A binder for this site on the Burkholderia plasmid stabilization protein ParE faces a mixed chemical problem: helices that set greasy side chains beside acidic ones, and a neighboring strand with polar backbone groups. The binder here is a nanobody, numbered sequentially along its chain, as is the target. All structures and binding outcomes below are computed, not measured.

Target: MTPAPYRVVFSPEAVDQLSELEARIAARGAPVTAQRYVDAIVTFCEQLDRFPQRGVPREDLLVGLRLTHYRGSTVIAYRITEEQVAVLGIYHGGQDYAADFQSSIDD

Starting nanobody: QVKLQESGGGLVQPGGSLRLSCASSVPRLLTLYMGWYRQAPGKQRELVAGINKDGSTNYADSVKGRFTISRDDAKNTVFLQMNSLTTEDTAVYYCNARANYYRSGIQYWGQGTQVTVSS

Folding the sequences together gives this model.
């Protein structure tokens, strides 16, 4: 019996980060290229619906946190619950994702 | 911060037409639904038209046959073509989007654009 897939959902913060990334890429060239790049990241995140435990646990940053990488330079921070994979953050080259969790994780 | 920006409102004579635009910075693949609502003075906000991620549309009975919602995915923009306008269509029109969010969907609202139908 194949396990039921998780529902992949995004936090408001992750939506903001993807919007900002798209705008930054569009400003450098082609908005269609920026949209395709962000679409690819979203599609990759949605593939976490199966076998989401494959990401690296980072309980030191936040209880239940896992990290995975898209194409080496993009870090995807997420958490697994009973029926959901919650994408909490999308970080691209040069961003310090650990600072976001260490400075504001009391919540 | 602002995710939805409306444009295209204004003053028009009865029988005239307007086309509203709503530019979205919500990533398109995360958008489940976009729609137009309107609110006339002293009235509750009401749905005018909506478009789902799969492209299916819905309309309020009062606008069927006169208004058309459409989407341009490349521009991440939704349009409302309003034809055969009457004074009953005078209102502030708001763009709305629902995005994928754990536990419940998140709604974004634009600031609104005034449509005035007057002779």
């Amino acid at each position: 019996m194949t396990p039921a897939p998780y529902r992949v959902v995004f936090s408001p913060e992750a939506v903001d980060q993807l919007s900002e990334l798209e705008a930054r890429i569009a400003a450098r060239g082609a908005p269609v290229t920026a949209q395709r790049y962000v679409d690819a990241i979203v599609t990759f995140c949605e593939q976490l619906d199966r076998f989401p435990q494959r990401g690296v646990p980072r309980e030191d940053l936040l209880v239940g946190l896992r990290l995975t990488h898209y194409r080496g330079s993009t870090v995807i921070a997420y958490r697994i619950t009973e029926e959901q994979v919650a994408v909490l953050g999308i970080y691209h080259g040069g961003q310090d994702y650990a600072a976001d969790f260490q400075s504001s994780i009391d919540d | 911060q602002v995710k939805l920006q409306e444009s295209g409102g204004g003053l028009v004579q009865p029988g005239g037409s307007l086309r509203l635009s709503c530019a979205s910075s919500v990533p398109r693949l995360l958008t489940l639904y976009m729609g137009w609502y309107r609110q006339a003075p002293g009235k509750q906000r009401e749905l005018v038209a909506g478009i789902n991620k799969d492209g299916s549309t819905n309309y309020a009975d009062s606008v069927k046959g006169r208004f058309t919602i459409s989407r341009d995915d490349a521009k991440n923009t939704v349009f409302l073509q309003m034809n055969s306008l009457t004074t009953e269509d005078t209102a502030v029109y708001y763009c709305n989007a629902r995005a994928n969010y754990y536990r419940s969907g998140i709604q974004y609202w634009g600031q609104g654009t005034q449509v005035t139908v007057s002779s």

Initially, the binder's CDR1 loop lies mainly against the helices, while CDR3 meets target residues V8 to P12. Each step makes substitutions in the parent, the best nanobody so far.

Q: What happens to binding when the binder carries L30H+Y108R?

A: It probably deteriorates sharply. In the parent, L30 of CDR1 rests on target F10 and V42, while Y108 of CDR3 grazes target V15. Polar histidine may suit that greasy patch poorly, but the variant has no reliable pose to check. The parent stays.

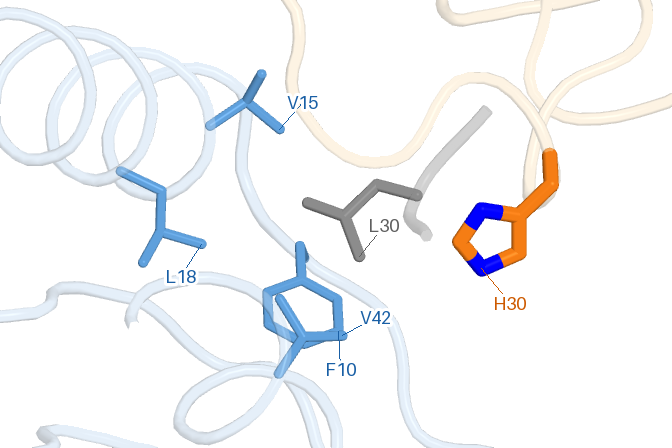
L30H overlaid on the parent's pose, with the old side chain gray, the new one orange, and target F10, V15, L18 and V42 blue. Throughout, dashed lines are the polar contacts of just the one model drawn; the description keeps to bonds found in a majority of the models.

Q: What happens to binding in the Y101W+Y102S variant?

A: It likely goes up, and this becomes the parent. In CDR3, W101 keeps tyrosine's contacts with target S11 and P12 and adds V9 and F10. S102 gives up packing against target V9, S11 and A86. The broader ring may outweigh that loss, though neither substitution is tested alone.

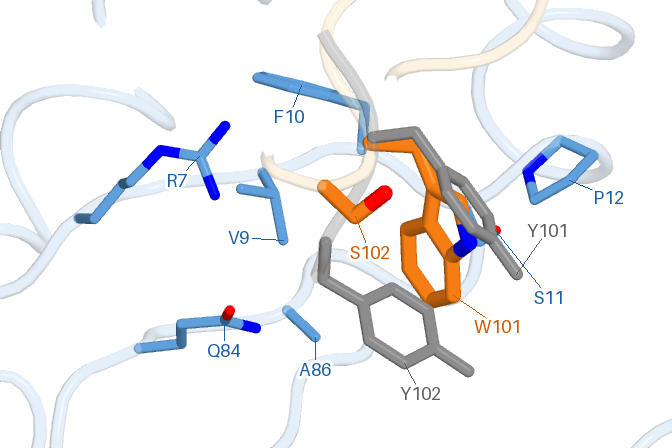
Y101W+Y102S beside target V9, F10, S11, P12 and A86.

Q: What does R28T+S102T do to affinity?

A: Predicted affinity falls steeply. Binder R28 lies against target Q35 and forms a salt bridge with D39, which short, neutral threonine cannot reproduce. Binder S102 has no steady contact to lose. The missing charge is a plausible cause, but the variant cannot be placed with confidence.

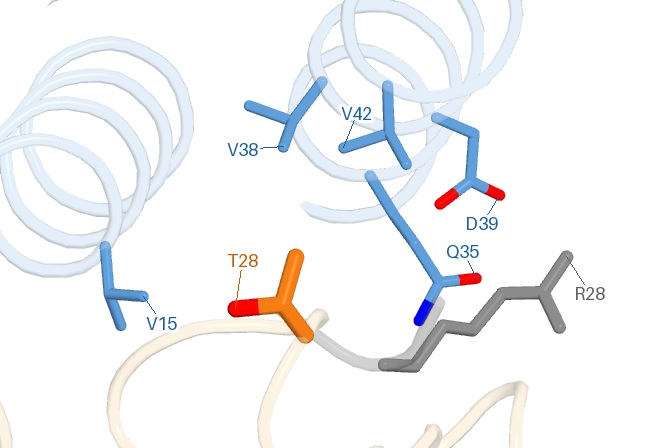
R28T overlaid on the parent's pose, near target Q35 and D39.

Q: Does binding rise after L29I+Y108L?

A: No, it is predicted to fall greatly. Binder L29 sits against target D39 and V42, and binder Y108 only brushes target V15 and D16. Isoleucine branches nearer the backbone and might crowd CDR1, although no dependable structure emerges to show this.

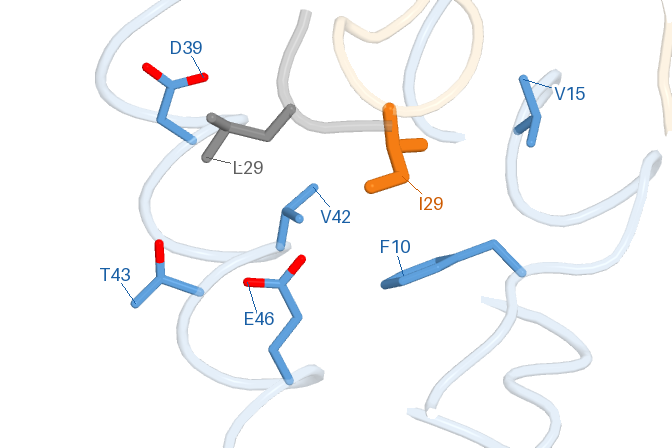
L29I overlaid on the parent's pose, near target D39 and V42.

Q: Can you tell me what K53R+S102T does to affinity?

A: It is expected to lower it greatly. Neither K53, in CDR2, nor S102 steadily touches the target, and the variant's placement is uncertain. The contacts do not explain why such conservative substitutions cost so much.

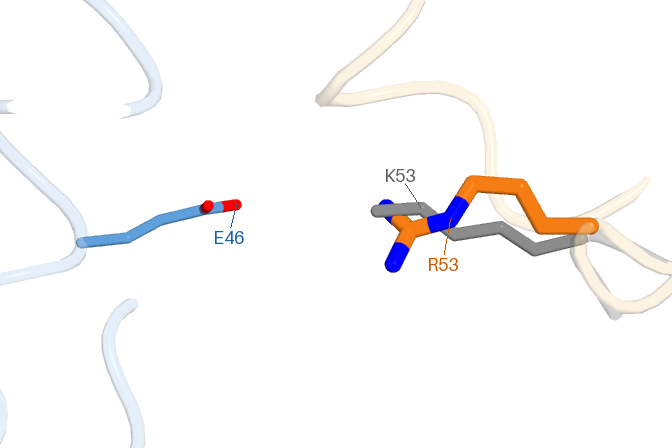
K53R overlaid on the parent's pose, with target E46.

Q: What happens to binding when the binder carries P27L+L29I?

A: It probably deteriorates severely, leaving no trustworthy pose. Binder P27 nestles against target L18, S19 and V38, and its ring may also hold CDR1 in shape. Leucine lacks that constraint, but L29I could equally disturb the packing at target D39 and V42.

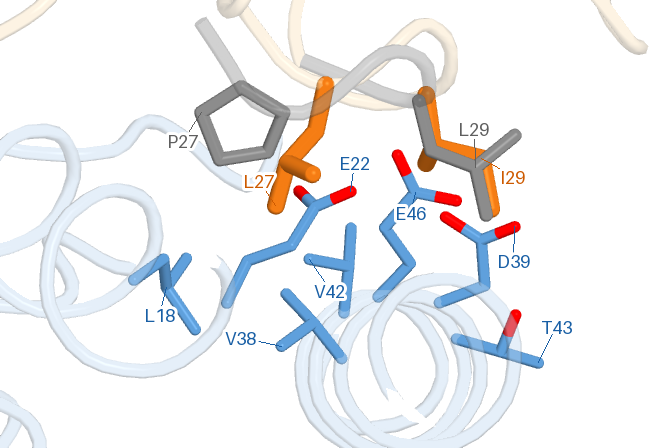
P27L+L29I beside target L18, V38, D39 and V42.

Q: What happens to binding in the N100W+I106W variant?

A: It likely goes far down. Binder N100 hydrogen-bonds to the backbone of target V8 and F10. W100 packs against target R7, V9 and F10 but makes neither bond, while W106 meets target P12 as isoleucine does. Binder R28 and D73 also lose contacts with target Q35. Added bulk seems a poor exchange for hydrogen bonds along the strand.

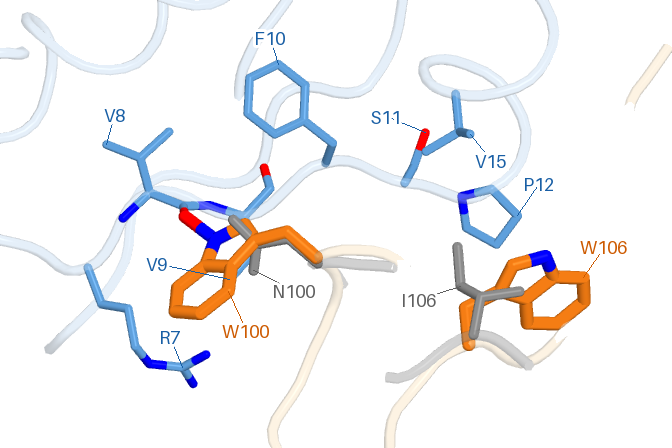
N100W+I106W along target R7 to P12.

Q: What does P27L+R103L do to affinity?

A: Modelled affinity drops heavily, and the complex is poorly defined. Binder R103 only skims target R7, whereas binder P27 is seated on target L18, S19 and V38. Losing proline is the likelier cause, though it is not isolated.

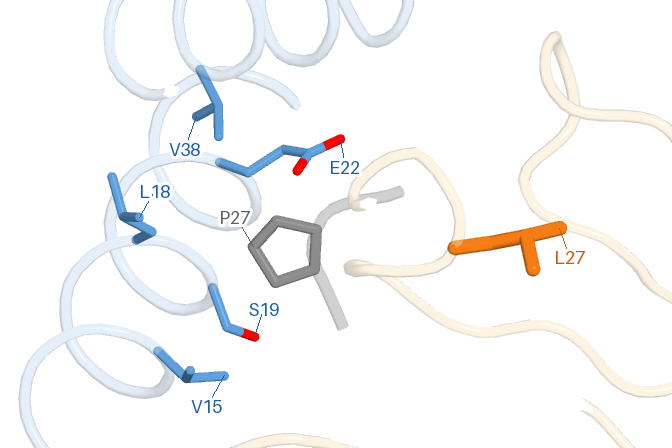
P27L overlaid on the parent's pose, near target L18, S19 and V38.

Q: Does binding rise after P27Q+N100D?

A: No, a large fall is predicted. Glutamine puts a flexible, polar chain where proline meets target L18 and V38. Aspartate lacks the amide that asparagine can use to donate a hydrogen bond to the target V8 backbone. Either could hurt, and no reliable pose separates them.

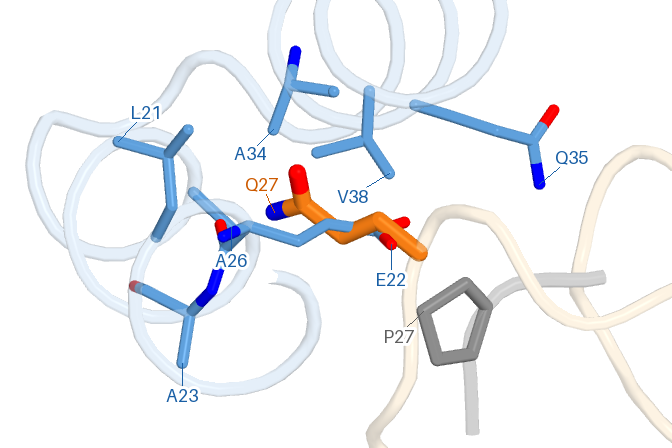
P27Q overlaid on the parent's pose, near target E22, Q35 and V38.

Q: Can you tell me what L29P+S102Y does to affinity?

A: It probably lowers it greatly. Proline replaces the leucine lying on target D39 and V42 and may distort CDR1 by restricting its backbone. Even with the original tyrosine back at binder position 102, no convincing complex forms in the prediction.

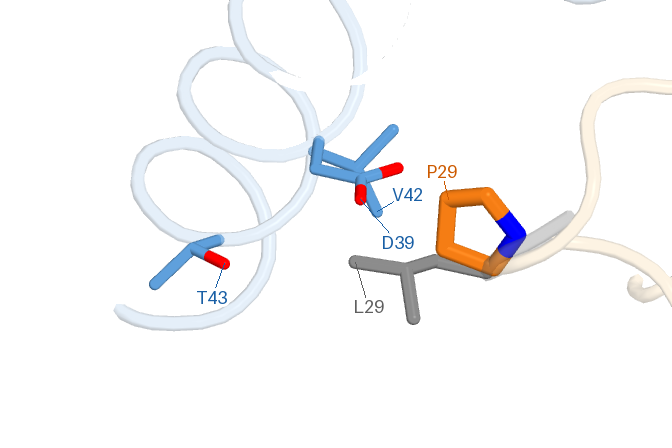
L29P beside target D39, V42 and T43.

Q: What happens to binding when the binder carries S102Q+Y108F?

A: It probably stays level, so the parent is kept. Q102 gains only glancing contact with target R7, V9 and Q84, and F108 settles against target V15, which tyrosine merely brushes. Binder S25 gains a hydrogen bond to target S19, but binder K3 loses its salt bridge with target D16. These shifts may cancel.

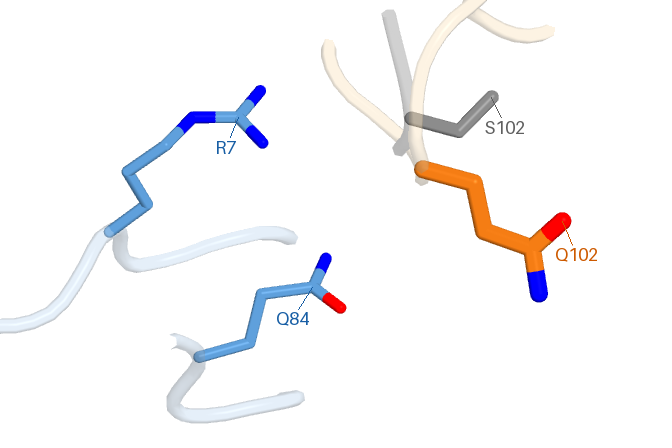
S102Q beside target R7 and Q84.

Q: What happens to binding in the L30S+S102Q variant?

A: It likely goes far down, with no clear pose. Since S102Q is tolerated in the previous step, suspicion falls on L30S. Small, polar serine presumably cannot replace leucine's hydrophobic contact with target F10 and V42.

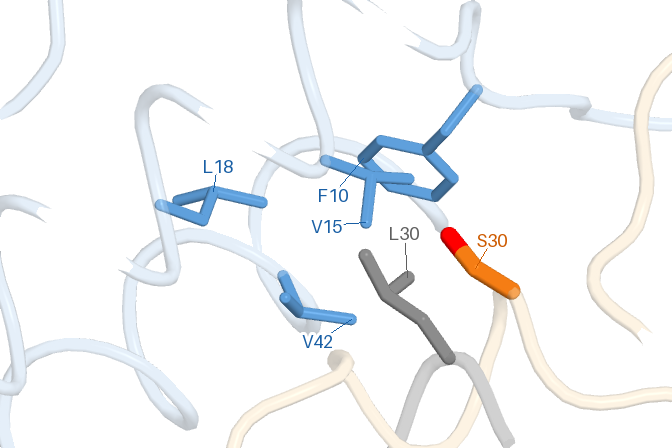
L30S beside target F10, V15, L18 and V42.

Q: What does L29S+W101S do to affinity?

A: It raises predicted affinity greatly, giving a new parent. S29 keeps the contact with target V42 and hydrogen-bonds to D39, where leucine only packs. S101 trades tryptophan's broad packing for a hydrogen bond to the target F10 backbone, with which the backbone of binder S102 now also pairs. Binder Q1 and S25 gain hydrogen bonds to target E20 and S19 respectively, while binder K3 loses its salt bridge. Small hydroxyl side chains may let both loops reach polar partners, but the credit cannot be divided.

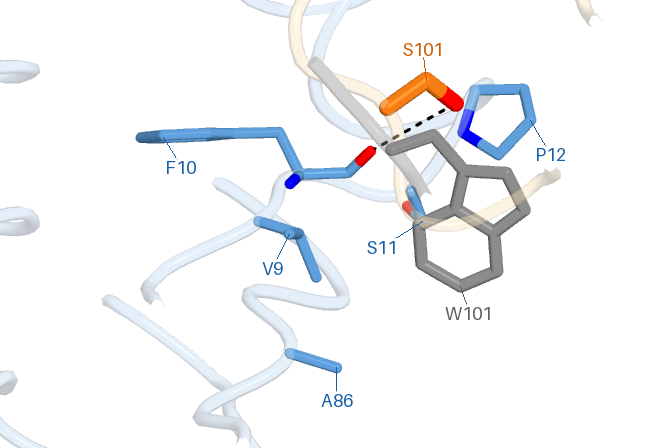
W101S beside target V9, F10, S11 and P12.

Q: Does binding rise after A99W+N100W?

A: No, it is expected to fall steeply. Binder A99 has no steady target contact, but N100 bonds to the backbone of target V8 and F10. Adjacent tryptophans may crowd this pairing, though the variant's geometry remains unresolved.

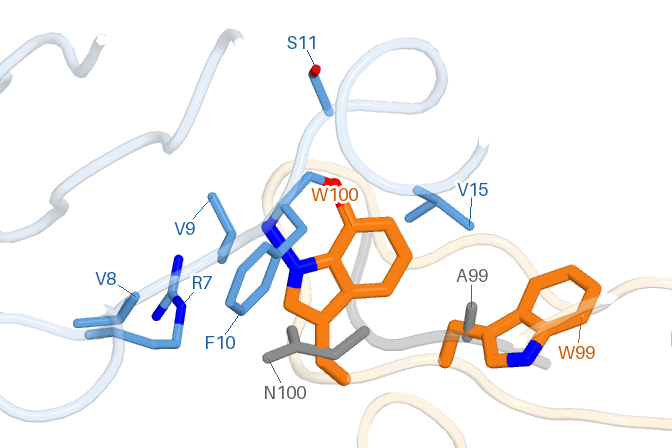
A99W+N100W along target R7 to S11.

Q: Can you tell me what S29L+R103S does to affinity?

A: It lowers computed affinity sharply. L29 still touches target V42 but cannot make serine's hydrogen bond to D39, and S103 loses arginine's packing against target P12. Binder R28 and A74 also lose hydrogen bonds to target Q35. Both substitutions may contribute.

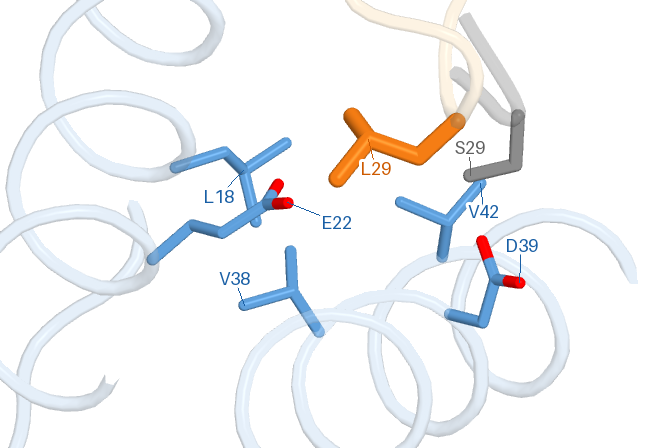
S29L beside target V38, D39 and V42.

Q: What happens to binding when the binder carries S29E+I106L?

A: It probably deteriorates greatly. E29 replaces the hydrogen bond to target D39 with a nearby negative charge, while L106 preserves contact with target P12, so repulsion is the likelier cause. Backbone hydrogen bonds from binder Q1 to target E20 and binder N100 to target F10 also disappear.

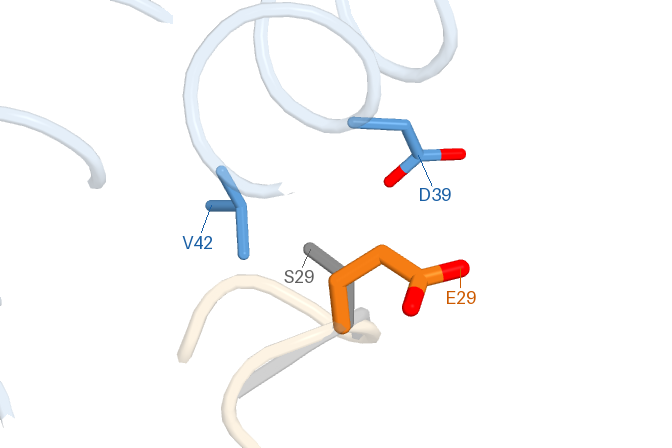
S29E beside target D39 and V42.

Q: What happens to binding in the N52Y+R103D variant?

A: It likely goes up, and both substitutions carry forward. Position 52, in CDR2, has no steady target contact before or after, and D103 rests on target P12 as arginine does. The contacts leave this gain unexplained.

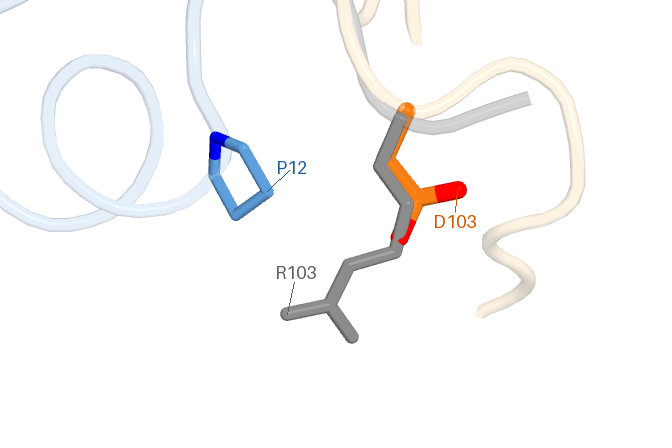
R103D beside target P12.

Q: What does L30Y+S101Q do to affinity?

A: It lowers predicted affinity greatly, and the binder adopts a different pose. Y30 meets target P12 instead of leucine's partners F10, V15 and V42, while Q101 loses serine's hydrogen bond to the target F10 backbone. The larger side chains may not fit the parent's arrangement.

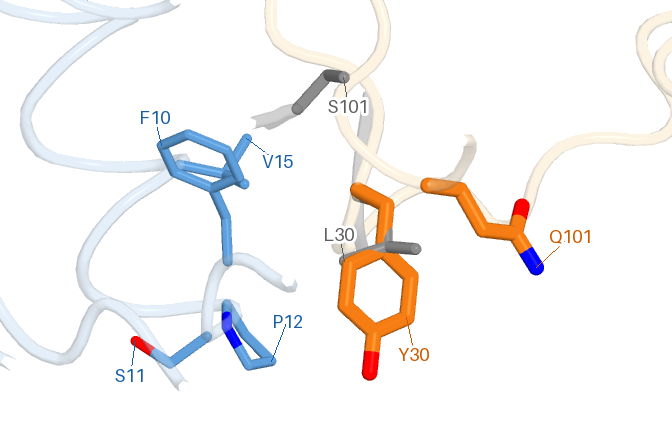
L30Y+S101Q with the parent overlaid on the variant's pose, near target F10, S11, P12 and V15.

The best design carries L29S+N52Y+Y101S+Y102S+R103D relative to the start and is predicted to bind far better, with a confidently modelled interface.

Final nanobody: QVKLQESGGGLVQPGGSLRLSCASSVPRSLTLYMGWYRQAPGKQRELVAGIYKDGSTNYADSVKGRFTISRDDAKNTVFLQMNSLTTEDTAVYYCNARANSSDSGIQYWGQGTQVTVSS

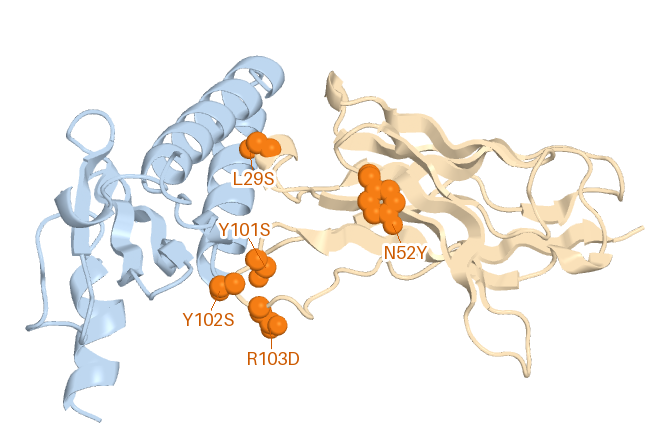
The whole final complex, with the target pale blue, the binder pale orange and side chains that differ from the start as orange spheres.

Against the helices, the predictions favor a CDR1 with rigid P27 on target L18 and V38, positive R28 and a small hydrogen-bond donor at 29 facing target D39, and leucine at 30 on target F10, V15 and V42. Along the strand, they favor compact, polar N100, S101 and S102 in the binder, bonding to the backbone of target V8 and F10, with binder residues 103 and 106 covering target P12.

Because substitutions come in pairs, these individual preferences remain inferences. They argue against replacing the binder's P27, R28 or L30, putting an acidic residue at 29 next to target D39, or trading the hydrogen bonds of binder N100 for aromatic bulk.